The target was an ABM domain-containing protein from Micrococcaceae.

Target sequence: MFARVSTYRPAPDSTGAPSGETVNQVLALPGCRGIYYLLGKANTSLSITLWDDEEALAGSRQEADRIRSETSAEQHMEVLGVDEFDVLVQHLKE

Starting nanobody, numbered sequentially along the chain: QVQLVESGGGSVQAGGSLRLSCAASGNISNIYAMGWFRQGPGKEREGVASILIGGGSTYYTDSVKGRFTISQDNAKNTIYLQMNSLKPEDTAMYFCAGSERFALGRYFGRAVAYWGRGTQVTVSS

All structures and outcomes here were computed, so "better" and "worse" refer to predicted interfaces and never to measured affinities.

The first candidate was Tyr32Thr/Glu100Gln. Binder Tyr32, in CDR1, rested against target Gly20, and Glu100, in CDR3, made a backbone-to-backbone hydrogen bond with the same glycine. The variant was predicted to bind far less tightly than the starting design, which remained the incumbent. It could not be placed reliably on the target. Threonine may have been too short to cover Gly20 as the ring had, but the pairing left the cause open.

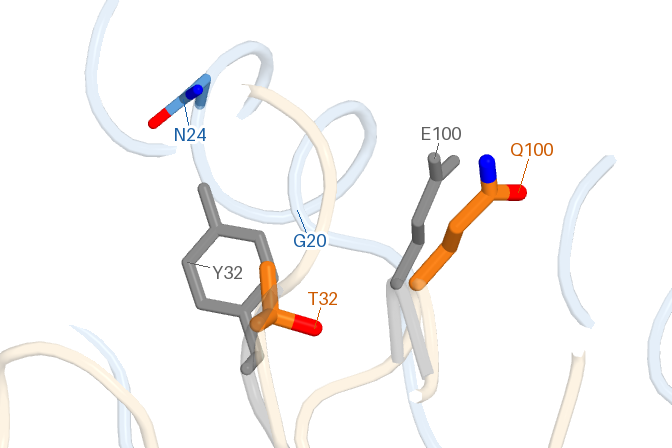
Tyr32Thr/Glu100Gln near target Gly20 and Asn24, with old side chains in gray, new ones in orange and target residues in blue. Each close-up shows one of several predicted models, with close polar atoms joined by dashes; a bond that most other predictions lack is treated as absent in the text.

Next came Tyr107Phe in CDR3. The tyrosine lay across target Pro10 and Leu39, both in strands, and the loop residues Ser14, Thr15 and Gly16. Relative to the incumbent, the mutation seemed to leave predicted complex formation about the same, and it was not adopted. Phenylalanine kept all of those contacts, suggesting that the ring mattered more than the hydroxyl in this design.

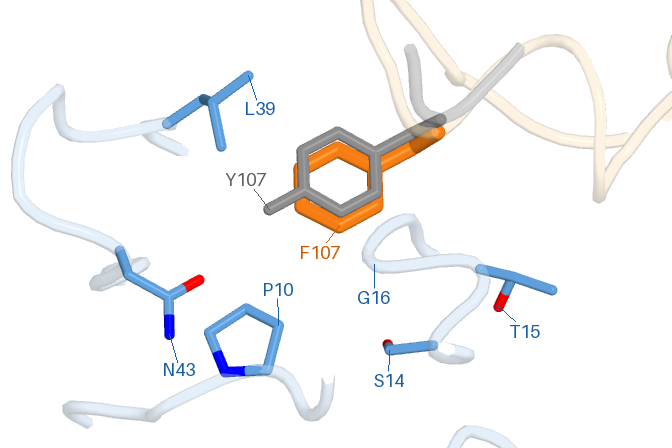
Tyr107Phe with target Pro10, Ser14, Thr15, Gly16, Leu39 and Asn43.

Arg106Ile replaced a CDR3 arginine that only grazed target Asn43. My read of the prediction was a probable loss in affinity, so the incumbent stayed. The model gave no dependable binding arrangement. A branched hydrocarbon may have suited this polar neighborhood poorly, although so faint an original contact did not explain the loss.

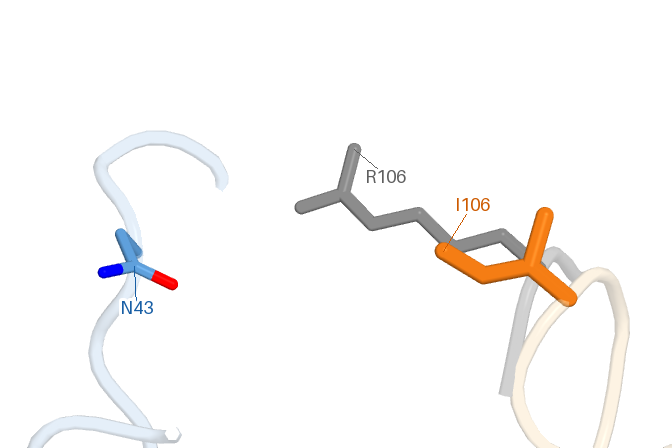
Arg106Ile beside target Asn43.

Ala103Gly removed the methyl group from a CDR3 residue that brushed target Ala17. The calculation marked it as a likely setback, and alanine was retained. The variant's position on the target was uncertain. Glycine allows more backbone conformations, so it may have loosened the loop next to binder Phe102, which lay directly against the target.

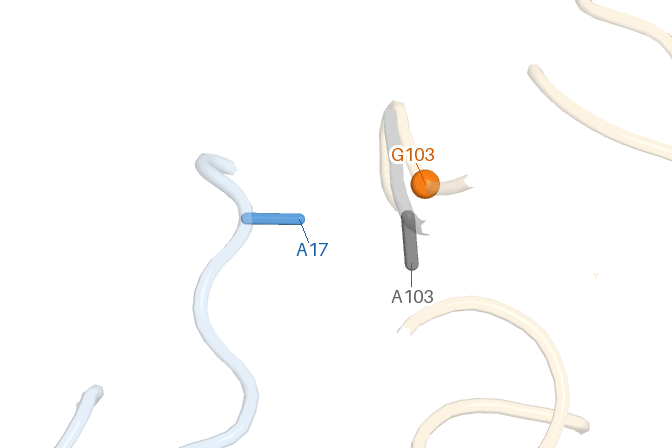
Ala103Gly beside target Ala17.

Tyr107Val put a small branched side chain in place of the ring spanning target Pro10, Ser14 through Gly16, and Leu39. Following this mutation, the modelled complex showed severely impaired binding, and the candidate was dropped. No trustworthy pose emerged. Valine probably could not reach across the patch that both tyrosine and phenylalanine had covered.

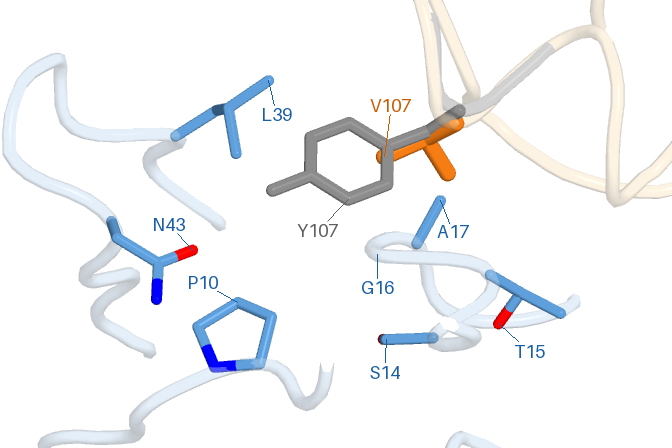
Tyr107Val, laid onto the earlier design's pose, with target Pro10, Ser14, Thr15, Gly16, Ala17, Leu39 and Asn43.

Phe102Val/Arg110Tyr changed two CDR3 residues. Phe102 shared a backbone hydrogen bond with target Pro18 and pressed against Pro18, Ser19 and Val23, while Arg110 bonded to the backbone of target Pro12 and leaned on Asp13. This variant was expected to bind much less tightly than the incumbent and was set aside. Its binding mode was unresolved. Lost aromatic surface at 102 and a rigid ring at 110 were both plausible causes, and the candidate could not separate them.

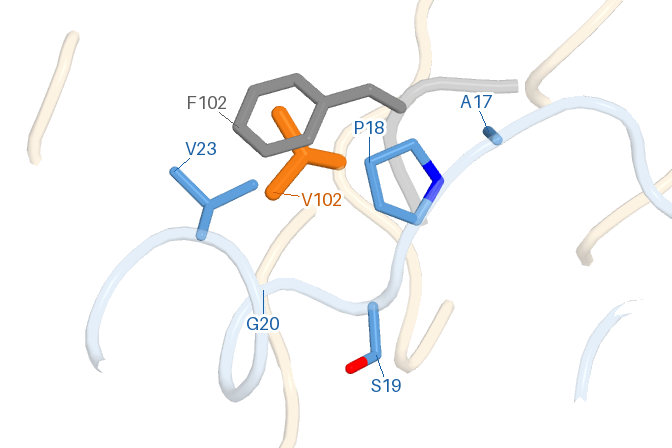
The Phe102Val mutation with target Ala17, Pro18, Ser19, Gly20 and Val23.

Tyr107Leu tried a larger aliphatic residue on the patch formed by target Pro10, Ser14 through Gly16, and Leu39. Relative to the incumbent, it seemed to disfavor the modelled complex, and tyrosine stayed. Again there was no reliable pose, though the penalty was smaller than with valine. The series suggested that hydrophobic bulk helped but could not substitute for a broad, flat ring.

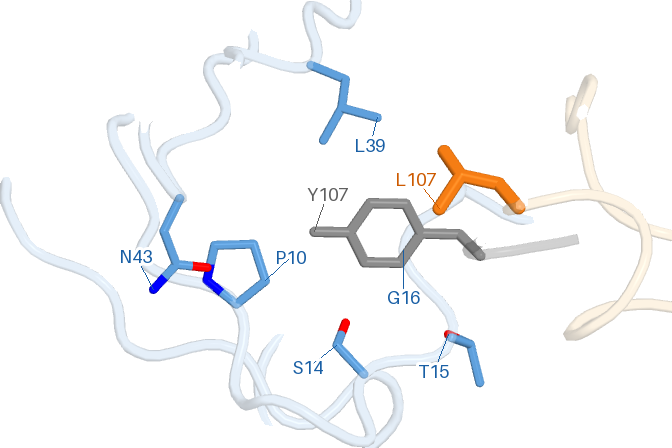
Tyr107Leu with target Pro10, Ser14, Thr15, Gly16, Leu39 and Asn43.

Arg110Asn shortened and neutralized the residue that bonded to the target Pro12 backbone and touched Asp13. I read the prediction as a probable gain in affinity, and this candidate became the incumbent. Asn110 kept both interactions and added packing against target Ser14 and a hydrogen bond to its backbone. Elsewhere, binder Tyr107 gained a hydrogen bond to target Asn43, and binder Ala111 settled against target Thr15. A short amide, able to both donate and accept hydrogen bonds, apparently matched the exposed backbone of this loop and let CDR3 sit closer.

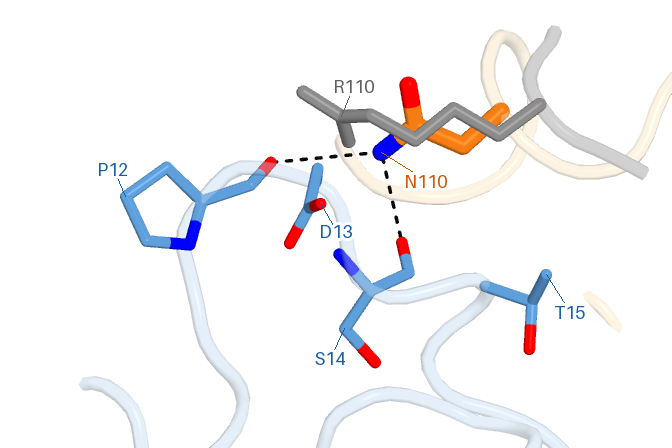
Arg110Asn with target Pro12, Asp13, Ser14 and Thr15.

Glu100Gln/Ala103Ser was built on that design, in which Glu100 only skimmed target Ser19 and Gly20, and Ala103 lightly touched Thr15 and Ala17. The pair was computed to be a likely improvement, and both mutations were carried forward. Gln100 remained as peripheral as the glutamate, whereas Ser103 formed a hydrogen bond to the backbone of target Thr15. That bond was the visible difference, but removing a negative charge could also have helped, so neither mutation earned sole credit. The result did make Tyr32Thr the stronger suspect in the first candidate.

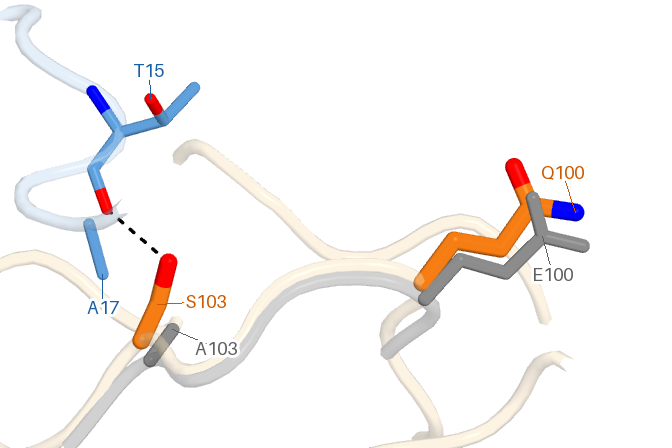
Glu100Gln/Ala103Ser with target Thr15 and Ala17.

Arg106Ser/Asn110Asp followed. In the incumbent, Arg106 reached the backbone of target Gly40 with a hydrogen bond, and Asn110 bonded to the Pro12 and Ser14 backbone while touching Asp13 and Ser14. After these mutations, predicted binding was greatly impaired, and neither was kept. The complex could not be modelled with confidence. Serine lacked arginine's reach, and aspartate gave up the amide donor while bringing negative charge near target Asp13. Either or both could have been responsible.

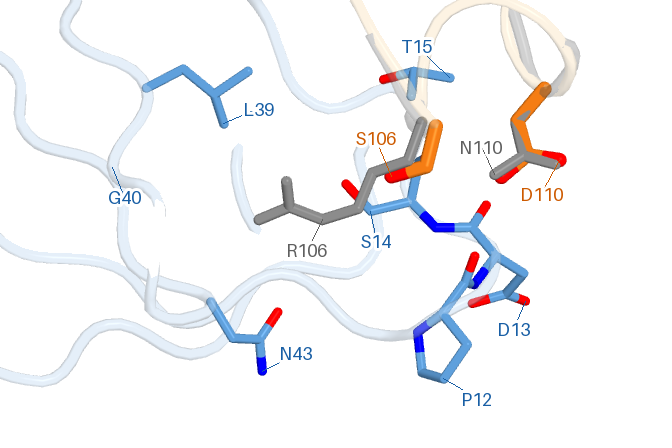
Arg106Ser/Asn110Asp, laid onto the earlier design's pose, with target Pro12, Asp13, Ser14, Thr15, Leu39, Gly40 and Asn43.

Tyr32Asp exchanged the CDR1 ring resting on target Gly20 for a short acid. On its own, this mutation was expected to make the nanobody bind less tightly than the incumbent, and it was not retained. Asp32 did form a hydrogen bond to the Gly20 backbone, but binder Phe102 lost its contact with target Val23. The new polar bond apparently failed to repay the lost packing at this helix.

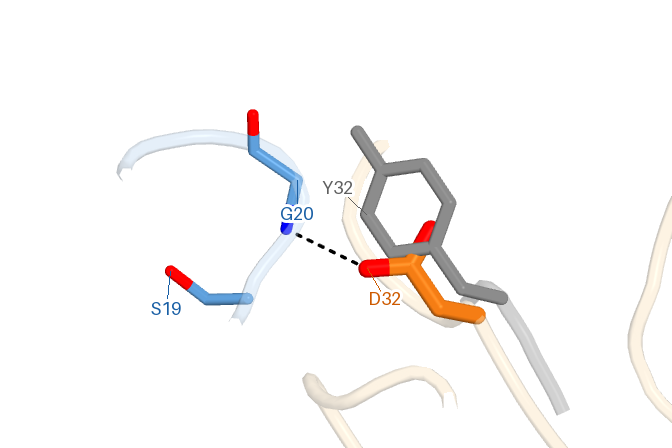
Tyr32Asp with target Ser19 and Gly20.

Asn110Arg restored the original residue in place of the amide that engaged target Pro12, Asp13 and Ser14. Relative to the incumbent, the reversal seemed to disfavor complex formation in the model, so asparagine stayed. Arg110 touched only Asp13, without the backbone hydrogen bonds, and binder Ala111 came away from target Thr15. This mirrored the earlier gain and supported the idea that close fit to the loop mattered more than a positive charge near Asp13.

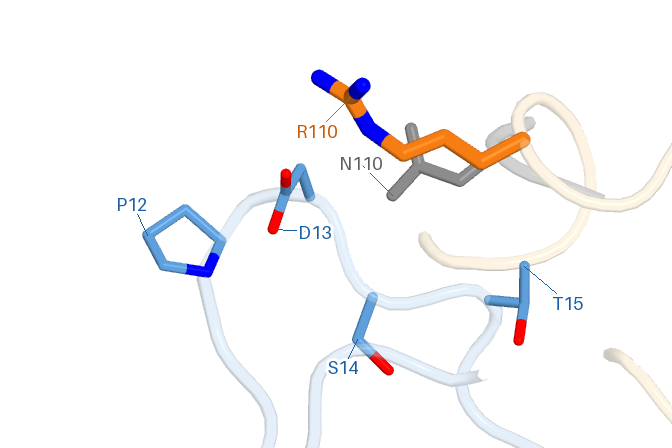
Asn110Arg with target Pro12, Asp13, Ser14 and Thr15.

Asn110Ile placed a nonpolar residue of similar size where asparagine bonded to the backbone of target Pro12 and Ser14. My reading was a probable large loss in predicted affinity, and the incumbent was unchanged. No credible docking arrangement was found. Isoleucine's side chain cannot form hydrogen bonds, so it may have covered polar backbone groups while giving them no partner.

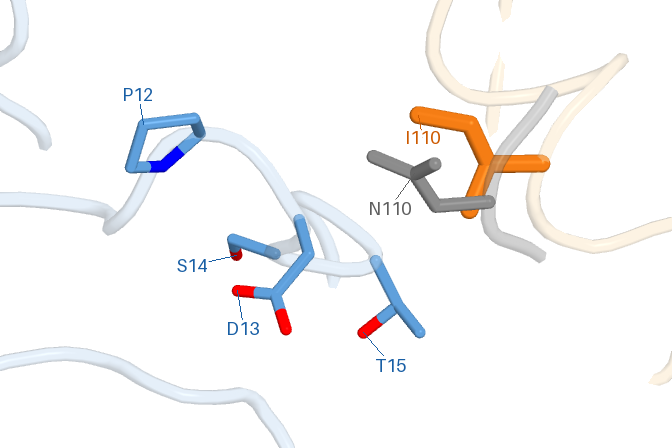
Asn110Ile with target Pro12, Asp13, Ser14 and Thr15.

Ser103Gln lengthened the residue that hydrogen-bonded to the backbone of target Thr15. It was predicted to be a major setback and was discarded. The variant had no well-defined pose. Glutamine remained polar, so the likelier problem was its size. With the glycine and alanine results, this suggested that position 103 needed a side chain but had room only for a small one.

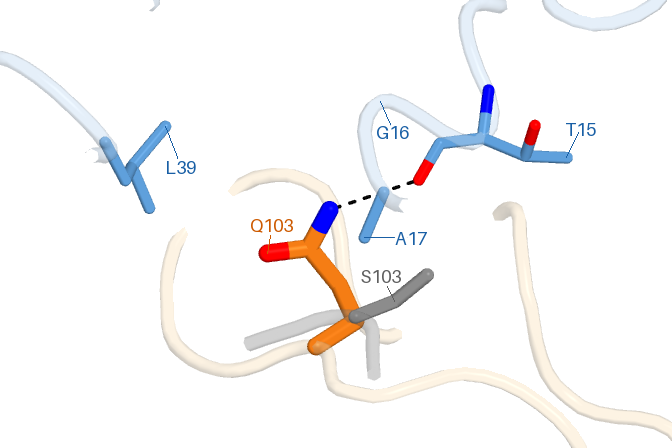
Ser103Gln with target Thr15, Gly16, Ala17 and Leu39.

Asn110Thr/Ala111Val introduced two neighboring beta-branched residues. Asn110 held the target loop from Pro12 to Ser14, and Ala111 sat against Thr15. With both mutations, the computed complex showed sharply impaired binding, so the incumbent stood. The placement of the nanobody was unreliable. Threonine may not have reproduced the amide's bonds, and valine may have crowded Thr15, but their effects were not tested separately.

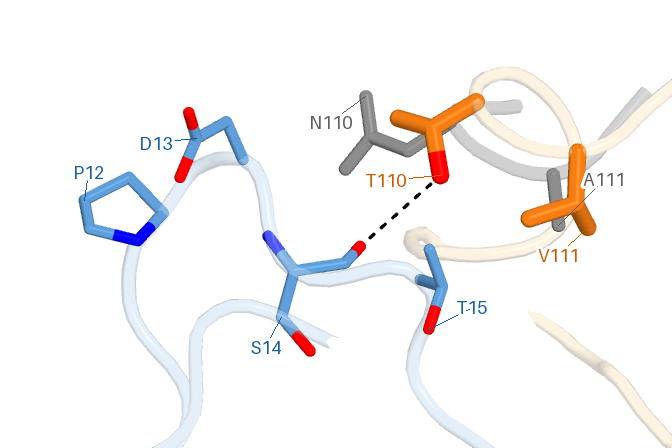
Asn110Thr/Ala111Val with target Pro12, Asp13, Ser14 and Thr15.

Asn110Lys put a flexible, positively charged chain at the position that touched target Asp13 and Ser14 and bonded to the Pro12 and Ser14 backbone. By the prediction, this variant might well bind less tightly than the incumbent, and it was passed over. Like arginine in the same background, lysine kept only the contact with Asp13. Both basic residues seemed too long to meet the backbone as asparagine did.

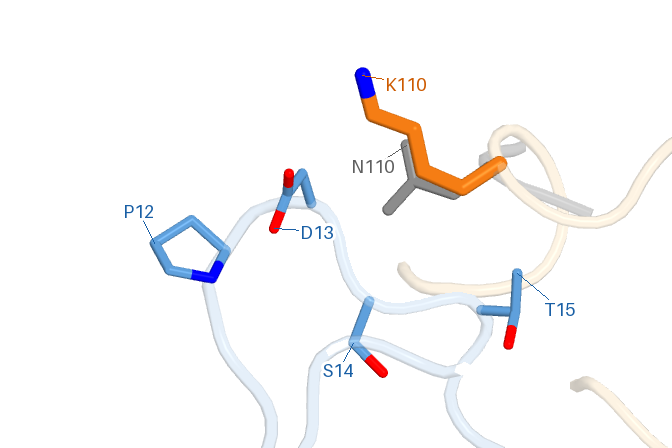
Asn110Lys with target Pro12, Asp13, Ser14 and Thr15.

Arg101Tyr altered a heavily engaged CDR3 residue. The arginine lay against target Thr15, Pro18 and Ser19, hydrogen-bonded to the Ala17 backbone and formed a salt bridge with Glu74 in a helix. Relative to the incumbent, the mutation seemed to favor the predicted complex, and this candidate took over. Tyr101 kept the packing and replaced the salt bridge with a hydrogen bond to Glu74, while the bond to Ala17 disappeared. The contacts alone did not explain the gain. A rigid ring may have fitted against Pro18 at a lower cost in lost flexibility and desolvation than arginine.

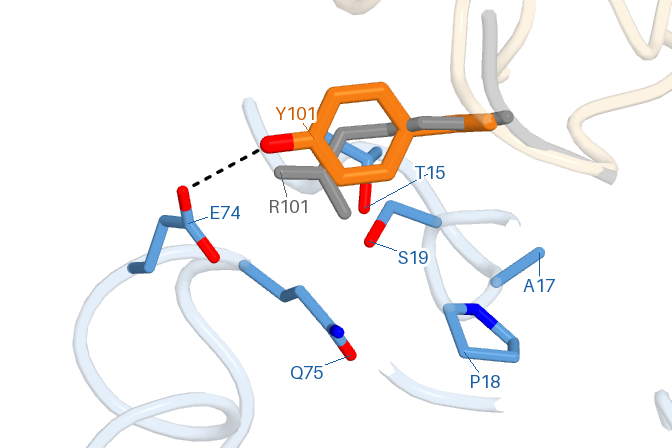
Arg101Tyr with target Thr15, Ala17, Pro18, Ser19, Glu74 and Gln75.

Tyr107Val was then tried in the new background, where the tyrosine covered target Pro10, Ser14 through Gly16, and Leu39 and also bonded to Asn43. I read the computed result as a probable steep loss in affinity, and tyrosine was kept. As before, no convincing pose was obtained. The gains at other positions had apparently not relieved the need for this ring.

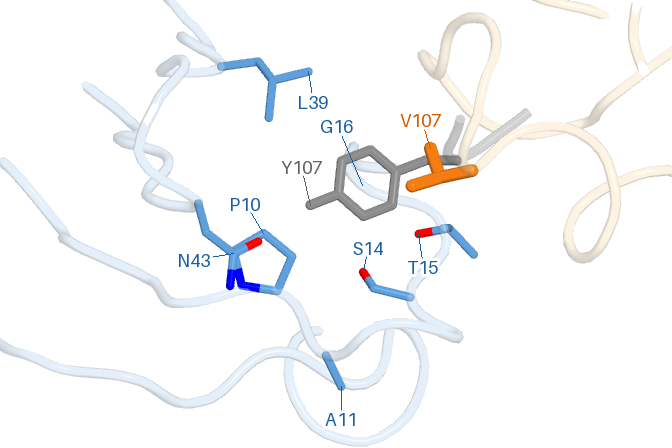
Tyr107Val, laid onto the earlier design's pose, with target Pro10, Ala11, Ser14, Thr15, Gly16, Leu39 and Asn43.

Gln100Trp/Ala111Glu enlarged two CDR3 residues. Gln100 by then made a backbone-to-backbone hydrogen bond with target Gly20, and Ala111 rested against Thr15. The prediction pointed to a severe setback, and the incumbent remained. The model could not settle on a binding mode. Tryptophan may have disturbed the close backbone approach, or glutamate may have crowded Thr15 and added charge near target Asp13. The pair did not distinguish these possibilities.

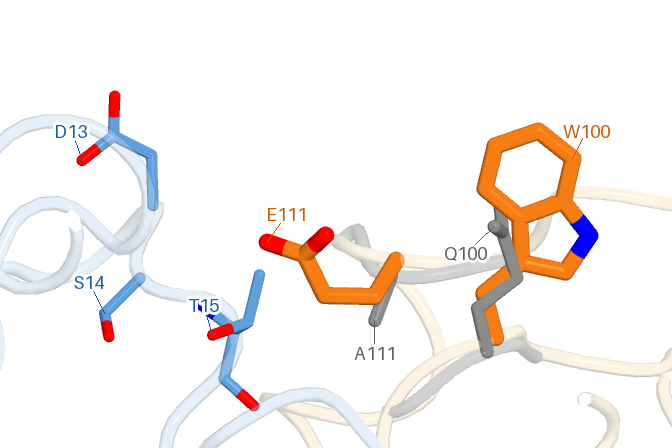
Gln100Trp/Ala111Glu, laid onto the earlier design's pose, with target Asp13, Ser14 and Thr15.

The best design overall carried Glu100Gln/Arg101Tyr/Ala103Ser/Arg110Asn. It was predicted to bind far better than the starting nanobody, and its interface was modelled with confidence.

Final sequence: QVQLVESGGGSVQAGGSLRLSCAASGNISNIYAMGWFRQGPGKEREGVASILIGGGSTYYTDSVKGRFTISQDNAKNTIYLQMNSLKPEDTAMYFCAGSQYFSLGRYFGNAVAYWGRGTQVTVSS

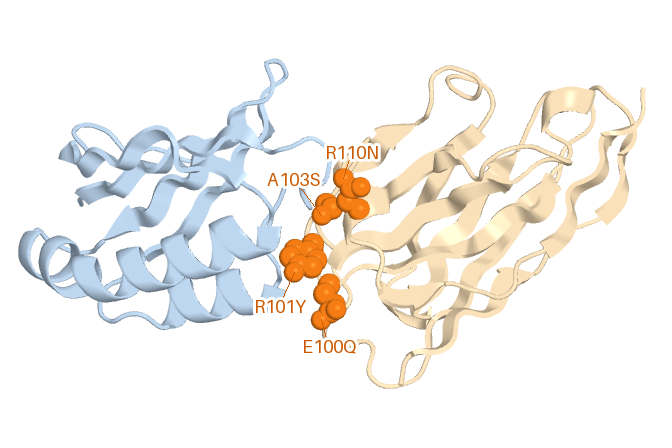
The whole final complex, with the target in pale blue, the binder in pale orange and the side chains that differ from the start as orange spheres.

The predictions favored a binder whose CDR3 followed the target from Pro10 to Gly20, using rings for packing and short polar side chains to meet the backbone. Binder position 107 needed an aromatic ring over target Pro10, Ser14 through Gly16, and Leu39. Phenylalanine matched tyrosine there, although it was tried only before the bond to Asn43 appeared. Position 101 did better with tyrosine than arginine, lying against target Pro18 and reaching Glu74. Binder Phe102 and Tyr32 covered the helix at target Gly20 and Val23, though Phe102 was never changed alone.

Among the polar positions, the clearest preference was for asparagine at 110, bonded to the backbone of target Pro12 and Ser14. Position 103 favored a small residue, with serine bonding to the target Thr15 backbone in a gain shared with Gln100, whose own backbone met target Gly20. Arg106 was best left in place near target Asn43. Ala111 fitted against target Thr15, and larger residues there fared badly, though only in paired mutations.

The models argued against aliphatic residues at 107, long basic or nonpolar residues at 110, glycine or a long side chain at 103, isoleucine at 106, and trading the ring at 32 for a short acid. An added hydrogen bond or a salt bridge did not guarantee better predicted binding, and close fit to the target loop appeared to count for more.